# A nanobody against an HMA domain, side chain by side chain

Let's begin with the surface that our binder covers. It is a helical face of an HMA domain-containing protein from Alphaproteobacteria, together with the loops beside it. Valine, leucine, proline and isoleucine make a hydrophobic patch there, with cysteines, histidines, a lysine and an arginine close by.

Here is the target: MQKQLFGAALALGLAAAPRVALASDSSTVILDVHHAGCVLCGPIIKSSLLHVPGVNSVAVSQPNGLADVTATIAYDPTQTTPTKLIKVVTNRGYPAEVK

And here is the starting nanobody: QVQLQESGGGLVQAGGSLRLSCAASERTLSNFYVGWYRQAPGKEREFVATISPRGTTYYADSVKGRFTISRDNAKNTVYLQMNSLKPEDTAVYYCAAVLPEPLGRLEYWGQGTQVTVSS

The two are predicted to dock like this:
């Protein structure tokens, strides 16, 4: 069984293996976030959560534009907790709880 | 009553740059989240960028790396530097300012400034 050496892919090892496999074991929490009816409210909530150390990703859903925002957050539980994430958004005037 | 005034729009060729300004009268923006939305004819409004009172920025994926939002609190003005412009960036750009409060969120809009990117 002759294998072609794919050493060219190895030259990109910095980017290829560990970052793609960053299906790292982060925790996920879903927050219901209230009073988010303004045009910048979704982006504000998303940006605020993304800048918390330990947060890996944030997806914000606002189904009808006048209702609550659902934030799905992947995070490193050694760096942050759902309680801290709730506090981040409530400190900006958005009451929130785990869904 | 806060009045937001956008300026700096115009016609530019693809690959070019423009800087939009959003200036407020009668109230300081220093405690506001300020941001930009855009709307092209026949399309829904699209988020572009926002900057927090402390200067933390956030961008839509479609403009990240090409656009930079900044604020100058001494001039009570927020800027959007748009580089490497593409025809799909053609739209009316609106400035918005939001002060999120538990019981009294304040939200203000400008009237918009046209940006046209020709091929």
């Amino acid at each position: 069984m002759q294998k072609q050496l794919f050493g060219a892919a190895l030259a990109l090892g910095l980017a290829a293996a560990p970052r793609v496999a960053l299906a790292s074991d982060s925790s996920t929490v879903i927050l219901d976030v209230h009073h988010a009816g303004c045009v910048l409210c979704g982006p504000i909530i998303k940006s605020s959560l993304l800048h918390v150390p330990g947060v890996n990703s944030v997806a914000v859903s606002q189904p009808n534009g006048l209702a609550d925002v659902t934030a799905t957050i992947a995070y490193d539980p050694t760096q942050t907790t759902p309680t801290k994430l709730i506090k981040v958004v409530t400190n900006r005037g958005y009451p929130a709880e785990v869904k | 009553q806060v009045q937001l005034q956008e300026s700096g729009g115009g016609l530019v060729q693809a690959g070019g740059s423009l800087r939009l300004s959003c200036a407020a009268s009668e109230r300081t923006l220093s405690n506001f989240y300020v941001g930009w939305y855009r709307q092209a004819p026949g399309k829904e409004r699209e988020f572009v960028a926002t900057i927090s009172p402390r200067g933390t920025t956030y961008y839509a994926d479609s403009v990240k790396g090409r656009f930079t939002i900044s604020r100058d609190n001494a001039k009570n003005t927020v800027y959007l530097q748009m580089n490497s412009l593409k025809p799909e960036d053609t739209a009316v750009y609106y400035c918005a300012a939001v002060l999120p409060e538990p019981l009294g969120r304040l939200e203000y809009w400008g009237q918009g400034t046209q940006v046209t990117v020709s091929s």

Every structure and every effect on binding that we discuss is computed, and none has been measured. Residues are numbered sequentially along each chain, without an antibody numbering scheme.

At the start, the nanobody's framework residues Y37, R45, F47 and W109 cover the target's V39, L40 and P43. CDR1 reaches target I44 and R92, CDR2 lies along the helix from K46 to H51, and CDR3 meets the region around target C38, C41 and Y94. We compare each variant with the best so far, which I'll call the working design.

## Y33N

With Y33N, predicted binding holds steady. In CDR1, the tyrosine rests against target I44 and hydrogen-bonds to target R92. Asparagine keeps the I44 contact but gives up that bond, and the binder's R105 also loses its bond to the backbone of target H35. The large ring apparently offers little advantage over a small amide. We stay with the starting design.

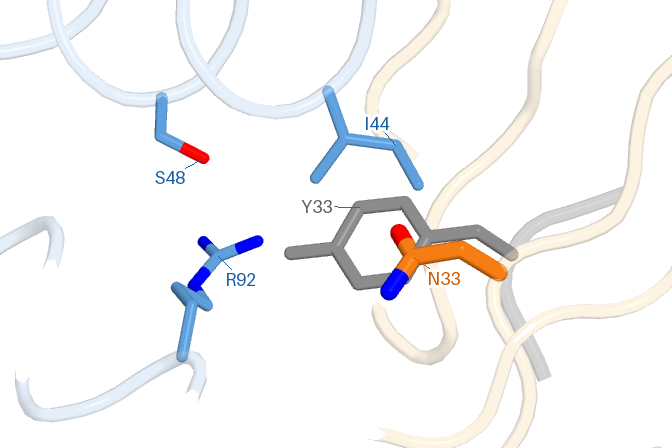
Y33N beside target I44, S48 and R92, with the old side chain in gray, the new one in orange and target residues in blue. Here and below, any dashes link polar atoms that lie close in one sampled model; the text follows the consensus of the predictions, so the two can differ.

## Y58N

Y58N appears detrimental to binding in the model. This CDR2 tyrosine lies across target K46, S47 and L50 and hydrogen-bonds to the lysine. The asparagine variant cannot be placed reliably on the target, so I can only infer that a short amide covers too little of the helix. We keep the tyrosine.

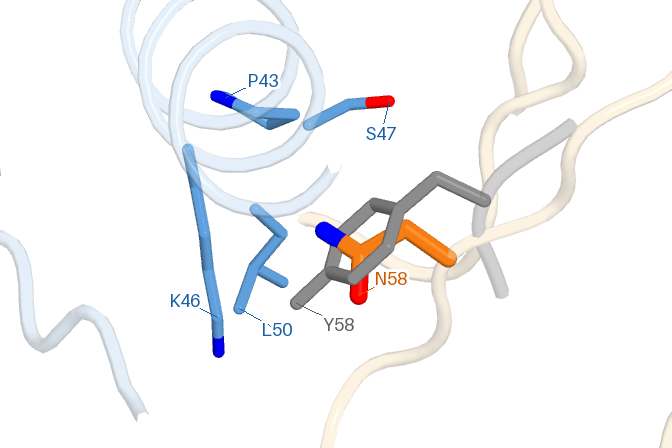
Y58N with target P43, K46, S47 and L50.

## A96F

The A96F substitution reduces predicted affinity for the target. The alanine, at the base of CDR3, sits against target L40. Phenylalanine is normally a good partner for leucine, but here no dependable arrangement emerges. There may simply be no room for a ring, and the alanine stays.

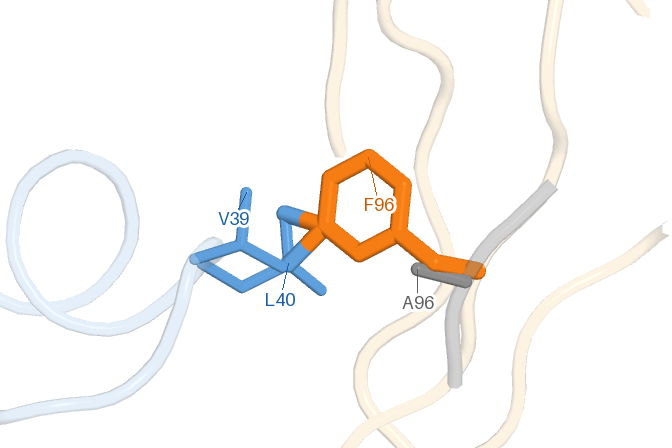
A96F next to target V39 and L40.

## Y33D

With Y33D, predicted binding improves greatly. Aspartate still touches target I44, but where the tyrosine made a hydrogen bond to target R92, we now have a salt bridge. Remember that asparagine, nearly the same size, made little difference. That points to the negative charge facing the arginine, more than to the removal of the ring. Y33D enters the working design.

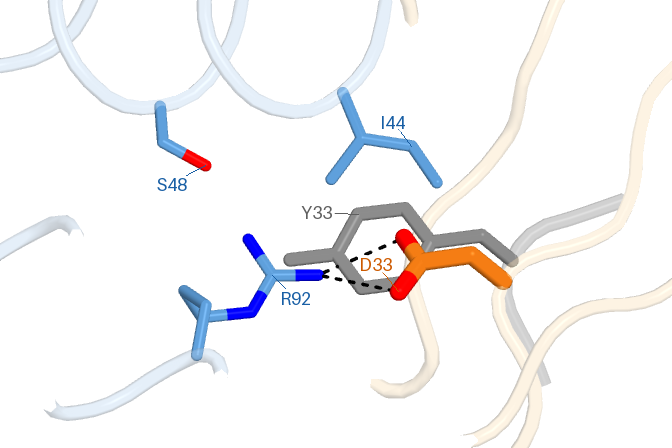
Y33D with target I44, S48 and R92.

## G35L

G35L appears highly detrimental to modelled binding. This CDR1 glycine only grazes target L40, which might suggest a gap to fill. Yet with leucine, the model settles on no trustworthy complex. Probably the absence of a side chain is what lets the target come so close. We keep the glycine.

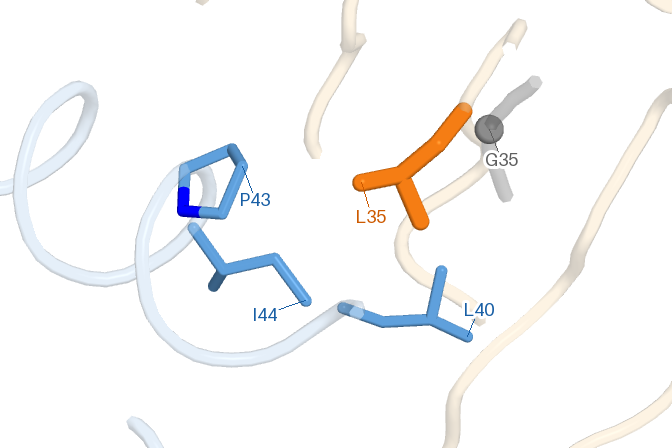
G35L near target L40, P43 and I44.

## D33E

The D33E substitution sharply reduces computed affinity for the target. Glutamate retains both the contact with target I44 and the salt bridge to R92, so the contacts don't explain the drop. Perhaps the extra methylene makes the same pairing more strained, or more costly to hold in place. Aspartate stays.

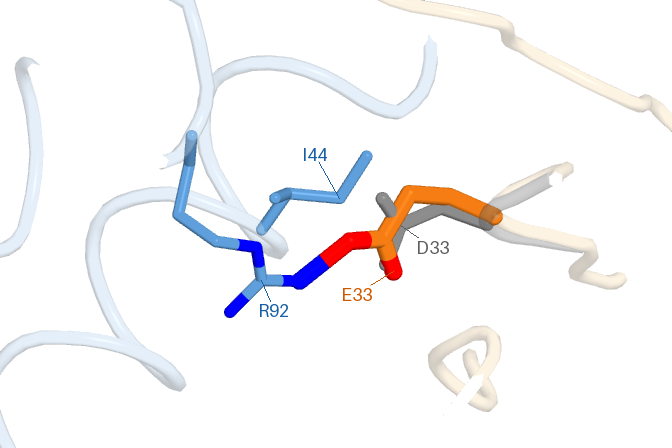
D33E beside target I44 and R92.

## P53E

With P53E, predicted binding weakens a great deal. The CDR2 proline just brushes target R92, so another acid might seem welcome, but the variant yields no reliable pose. Losing proline's rigidity could unsettle the loop, or the new charge could repel the binder's own D33. We retain the proline.

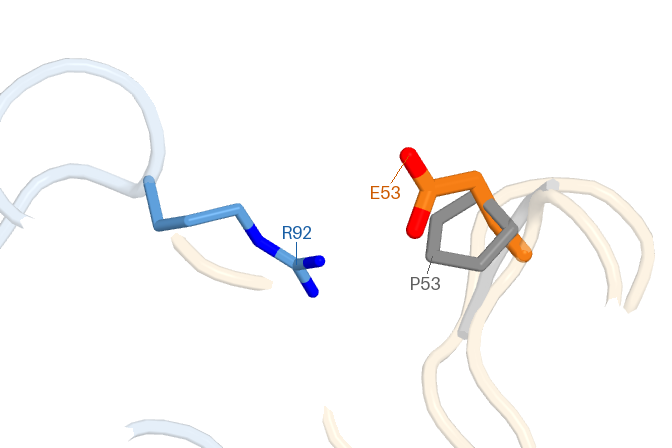
P53E near target R92.

## T56S+R105P

T56S+R105P appears beneficial to binding in the prediction. In CDR2, serine touches target H51 just as threonine did. In CDR3, proline keeps the arginine's packing against target H35, C41 and Y94, while giving up the C38 contact and the hydrogen bond to the H35 backbone.

Elsewhere, binder E107 gains packing against target V39 and a hydrogen bond to the L40 backbone, and binder Y58 regains its starting contact with target L50. Proline may stiffen CDR3 in a useful shape, but the mutations come together, so we cannot credit either alone. Both join the working design.

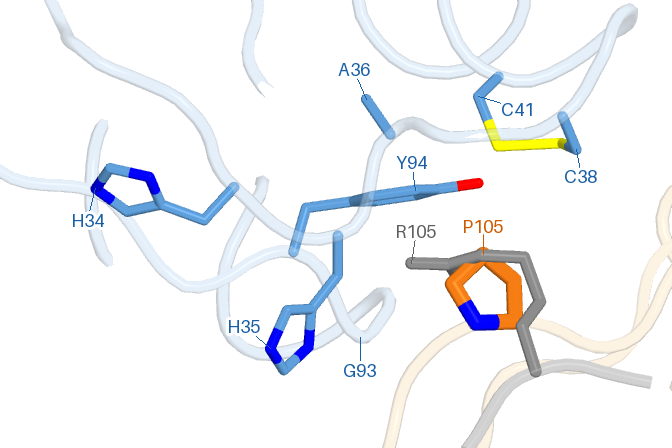
R105P among target H35, C38, C41, G93 and Y94.

## D33N

The D33N substitution greatly reduces predicted affinity for the target. This is a clean comparison, because the shape hardly changes while the charge disappears. The contact with target I44 survives and the salt bridge to R92 does not, which supports our reading that the charge matters. We keep D33.

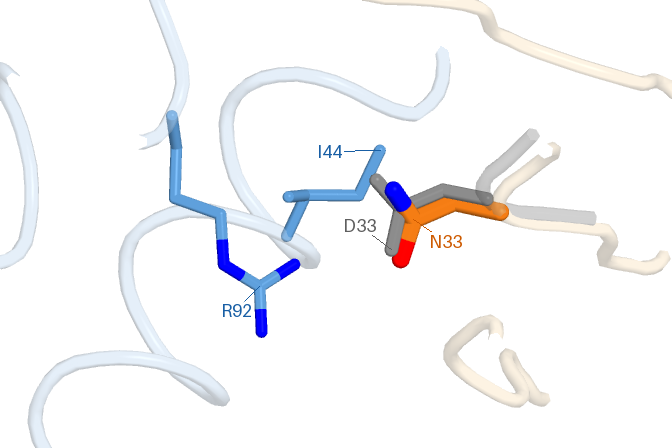
D33N with target I44 and R92.

## Y58T

With Y58T, modelled binding weakens substantially. Threonine touches target S47 and makes a new hydrogen bond to it, but the tyrosine's bond to K46 and its packing on K46 and L50 are gone. Together with Y58N, this suggests that a small polar group cannot replace a ring lying along the helix. Y58 remains.

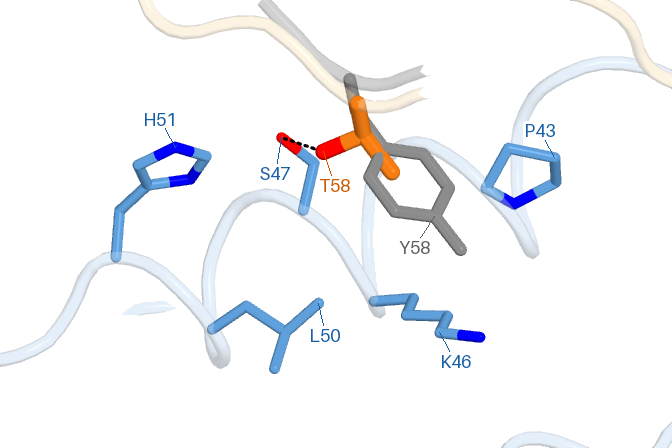
Y58T alongside target K46, S47, L50 and H51.

## G35K

G35K appears strongly detrimental to predicted binding. Where glycine made only glancing contact with target L40, lysine leaves us without a credible pose. It would presumably push both bulk and charge toward the hydrophobic patch. The working design is unchanged.

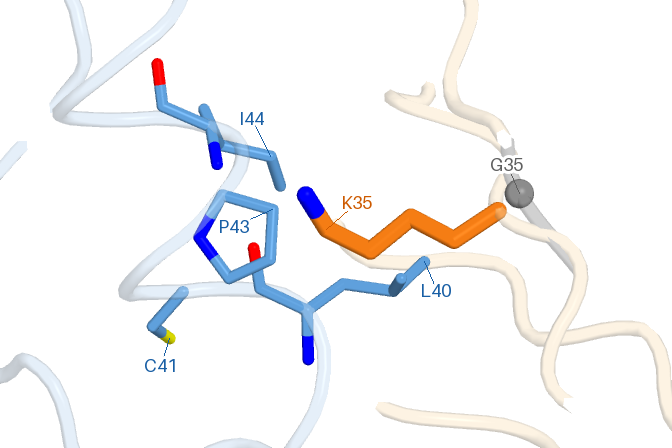
G35K laid onto the earlier design's pose, with target L40, C41, P43 and I44.

## G35R

The G35R substitution severely reduces expected affinity for the target. Again we replace the glycine next to target L40, and again the complex cannot be modelled with confidence. Since uncharged leucine also fares very badly, the simplest inference is a shortage of space. Glycine stays.

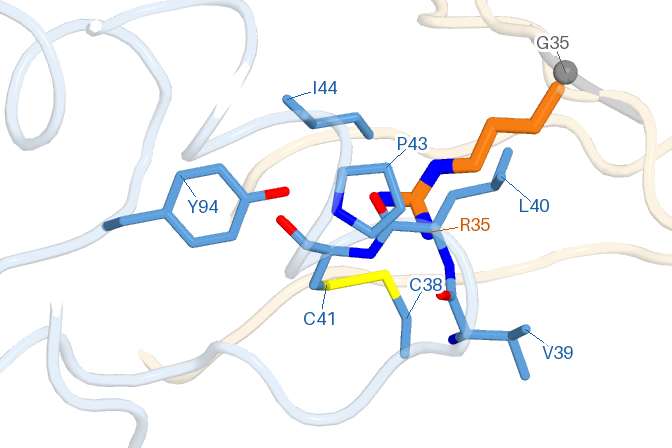
G35R laid onto the earlier design's pose, with target residues including V39, L40, P43 and I44.

## E107W

With E107W, computed binding holds about steady. The CDR3 glutamate lies against target C38 and V39 and hydrogen-bonds to the backbone of V39 and L40. Tryptophan keeps only the C38 contact, so the contacts alone don't account for the tie. Possibly those bonds just repay the cost of taking a carboxylate out of water. With no clear gain, we keep E107.

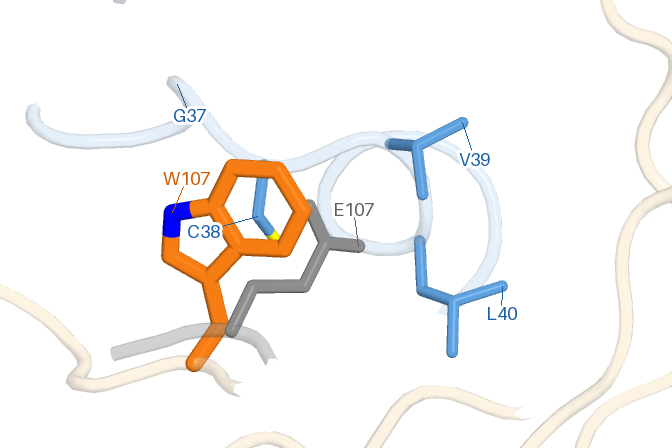
E107W beside target G37, C38, V39 and L40.

## E101R

E101R appears beneficial to modelled binding. Neither side chain at this CDR3 position makes a lasting contact with the target, and the only contact change is that binder P105 leaves target Y94. That doesn't explain a gain. Reversing the charge might affect the loop's shape or longer-range electrostatics, though this is conjecture. We carry E101R forward.

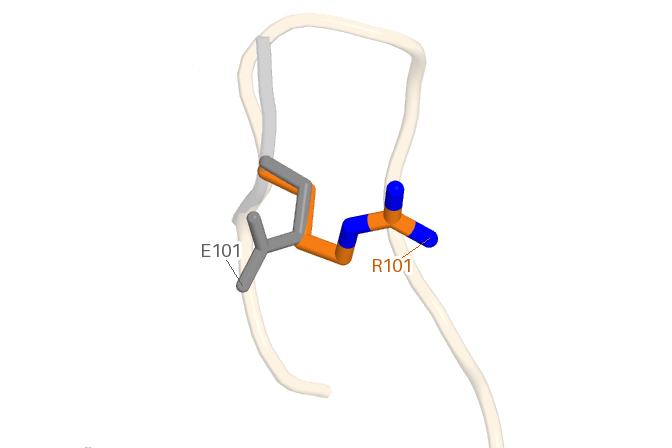
E101R, with no target residue close enough to be drawn.

## A96R

The A96R substitution greatly reduces predicted affinity for the target. In the working design, the alanine only skims target L40, yet arginine gives no convincing complex. Phenylalanine and arginine differ in chemistry but share bulk, so this position probably needs to be small. We hold on to A96.

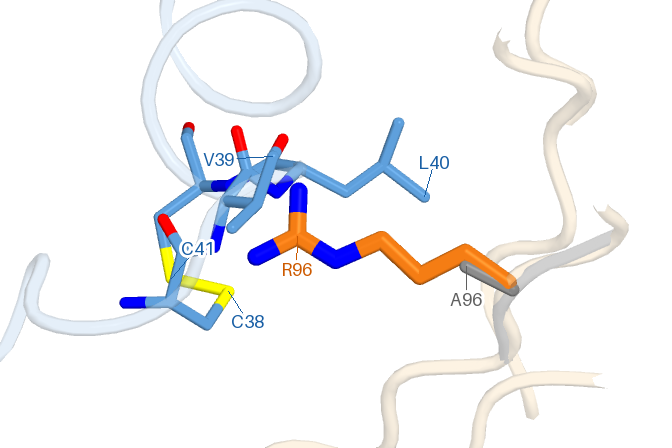
A96R laid onto the earlier design's pose, with target C38, V39, L40 and C41.

## P53G

With P53G, binding is predicted to weaken. The proline's light touch on target R92 disappears, and other contacts shift. Binder P100 now meets R92 and P105 returns to target Y94, while framework Y37 loses its bond to the target's V39 backbone and its packing on L40. As glutamate was also unfavorable here, I suspect that proline helps by holding CDR2 in shape. It stays.

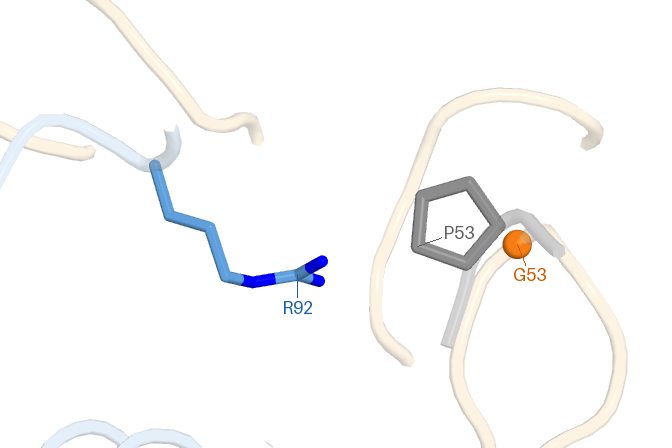
P53G next to target R92.

## D33Y

D33Y appears very detrimental to computed binding. The restored tyrosine touches target I44 and R92, but offers the arginine a hydrogen bond in place of the salt bridge. In CDR3, P100 gains contact with target Y94 and the P102 backbone bonds to target H35. Meanwhile, binder Y37 loses its bond to the target's V39 backbone and its L40 contact, and binder S56 leaves target H51. The new contacts apparently cannot make up for these losses and the missing charge, so we keep aspartate.

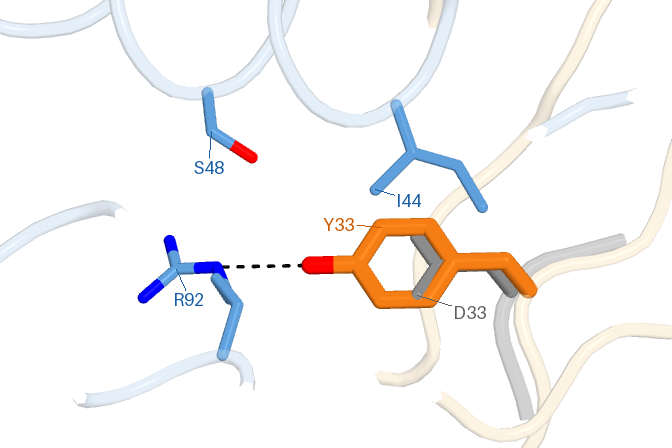
D33Y with target I44, S48 and R92.

## V98W+E107M

The V98W+E107M double substitution sharply reduces predicted affinity for the target. In CDR3, V98 nestles against target C38, L40 and I44, while E107 bonds to the target backbone at V39 and L40. The variant has no reliable pose to inspect. Tryptophan may overfill the valine's space, and methionine cannot reproduce the glutamate's bonds. The tolerance of E107W makes me suspect position 98, but neither mutation is tested alone. We adopt neither.

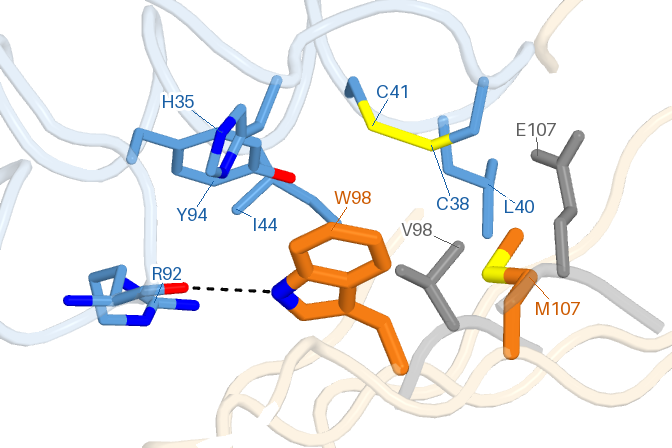
V98W+E107M with target residues including C38, L40, C41 and I44.

## The final design

The best design overall carries Y33D+T56S+E101R+R105P. It is predicted to bind far better than the start, and its modelled interface is moderately confident.

Here is its sequence: QVQLQESGGGLVQAGGSLRLSCAASERTLSNFDVGWYRQAPGKEREFVATISPRGSTYYADSVKGRFTISRDNAKNTVYLQMNSLKPEDTAVYYCAAVLPRPLGPLEYWGQGTQVTVSS

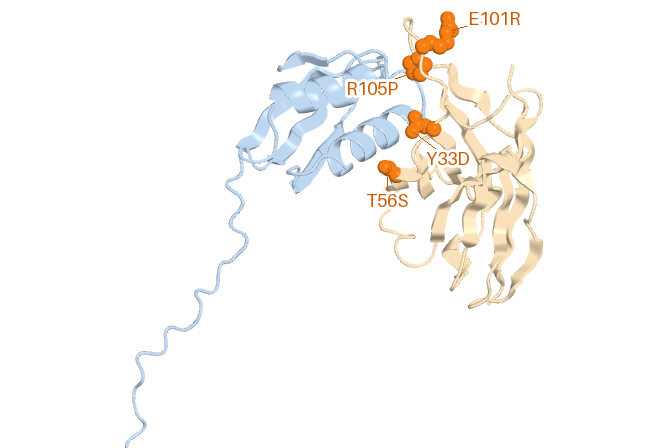
The whole final complex, with the target in pale blue, the binder in pale orange and the side chains that differ from the start as orange spheres.

## What this target wants from a binder

The predictions favor a short acid at binder position 33, facing target R92. Both charge and length seem to count, since asparagine, tyrosine and even glutamate fall far behind aspartate. They also favor tyrosine at binder position 58, with its ring along target K46, S47 and L50.

Over the hydrophobic patch around target V39 and L40, the modelled interface rests on binder Y37, R45, F47, V98 and W109, although none is varied alone. Binder E107 bonds to the backbone there, but tryptophan serves about as well. In the binder's loops, the predictions prefer proline at 53, arginine at 101, and serine at 56 together with proline at 105.

Finally, the predictions argue against trading binder Y58 for a small polar residue, and against adding bulk at binder positions 35 and 96. Next to target L40, they favor leaving room, with glycine at 35 and alanine at 96.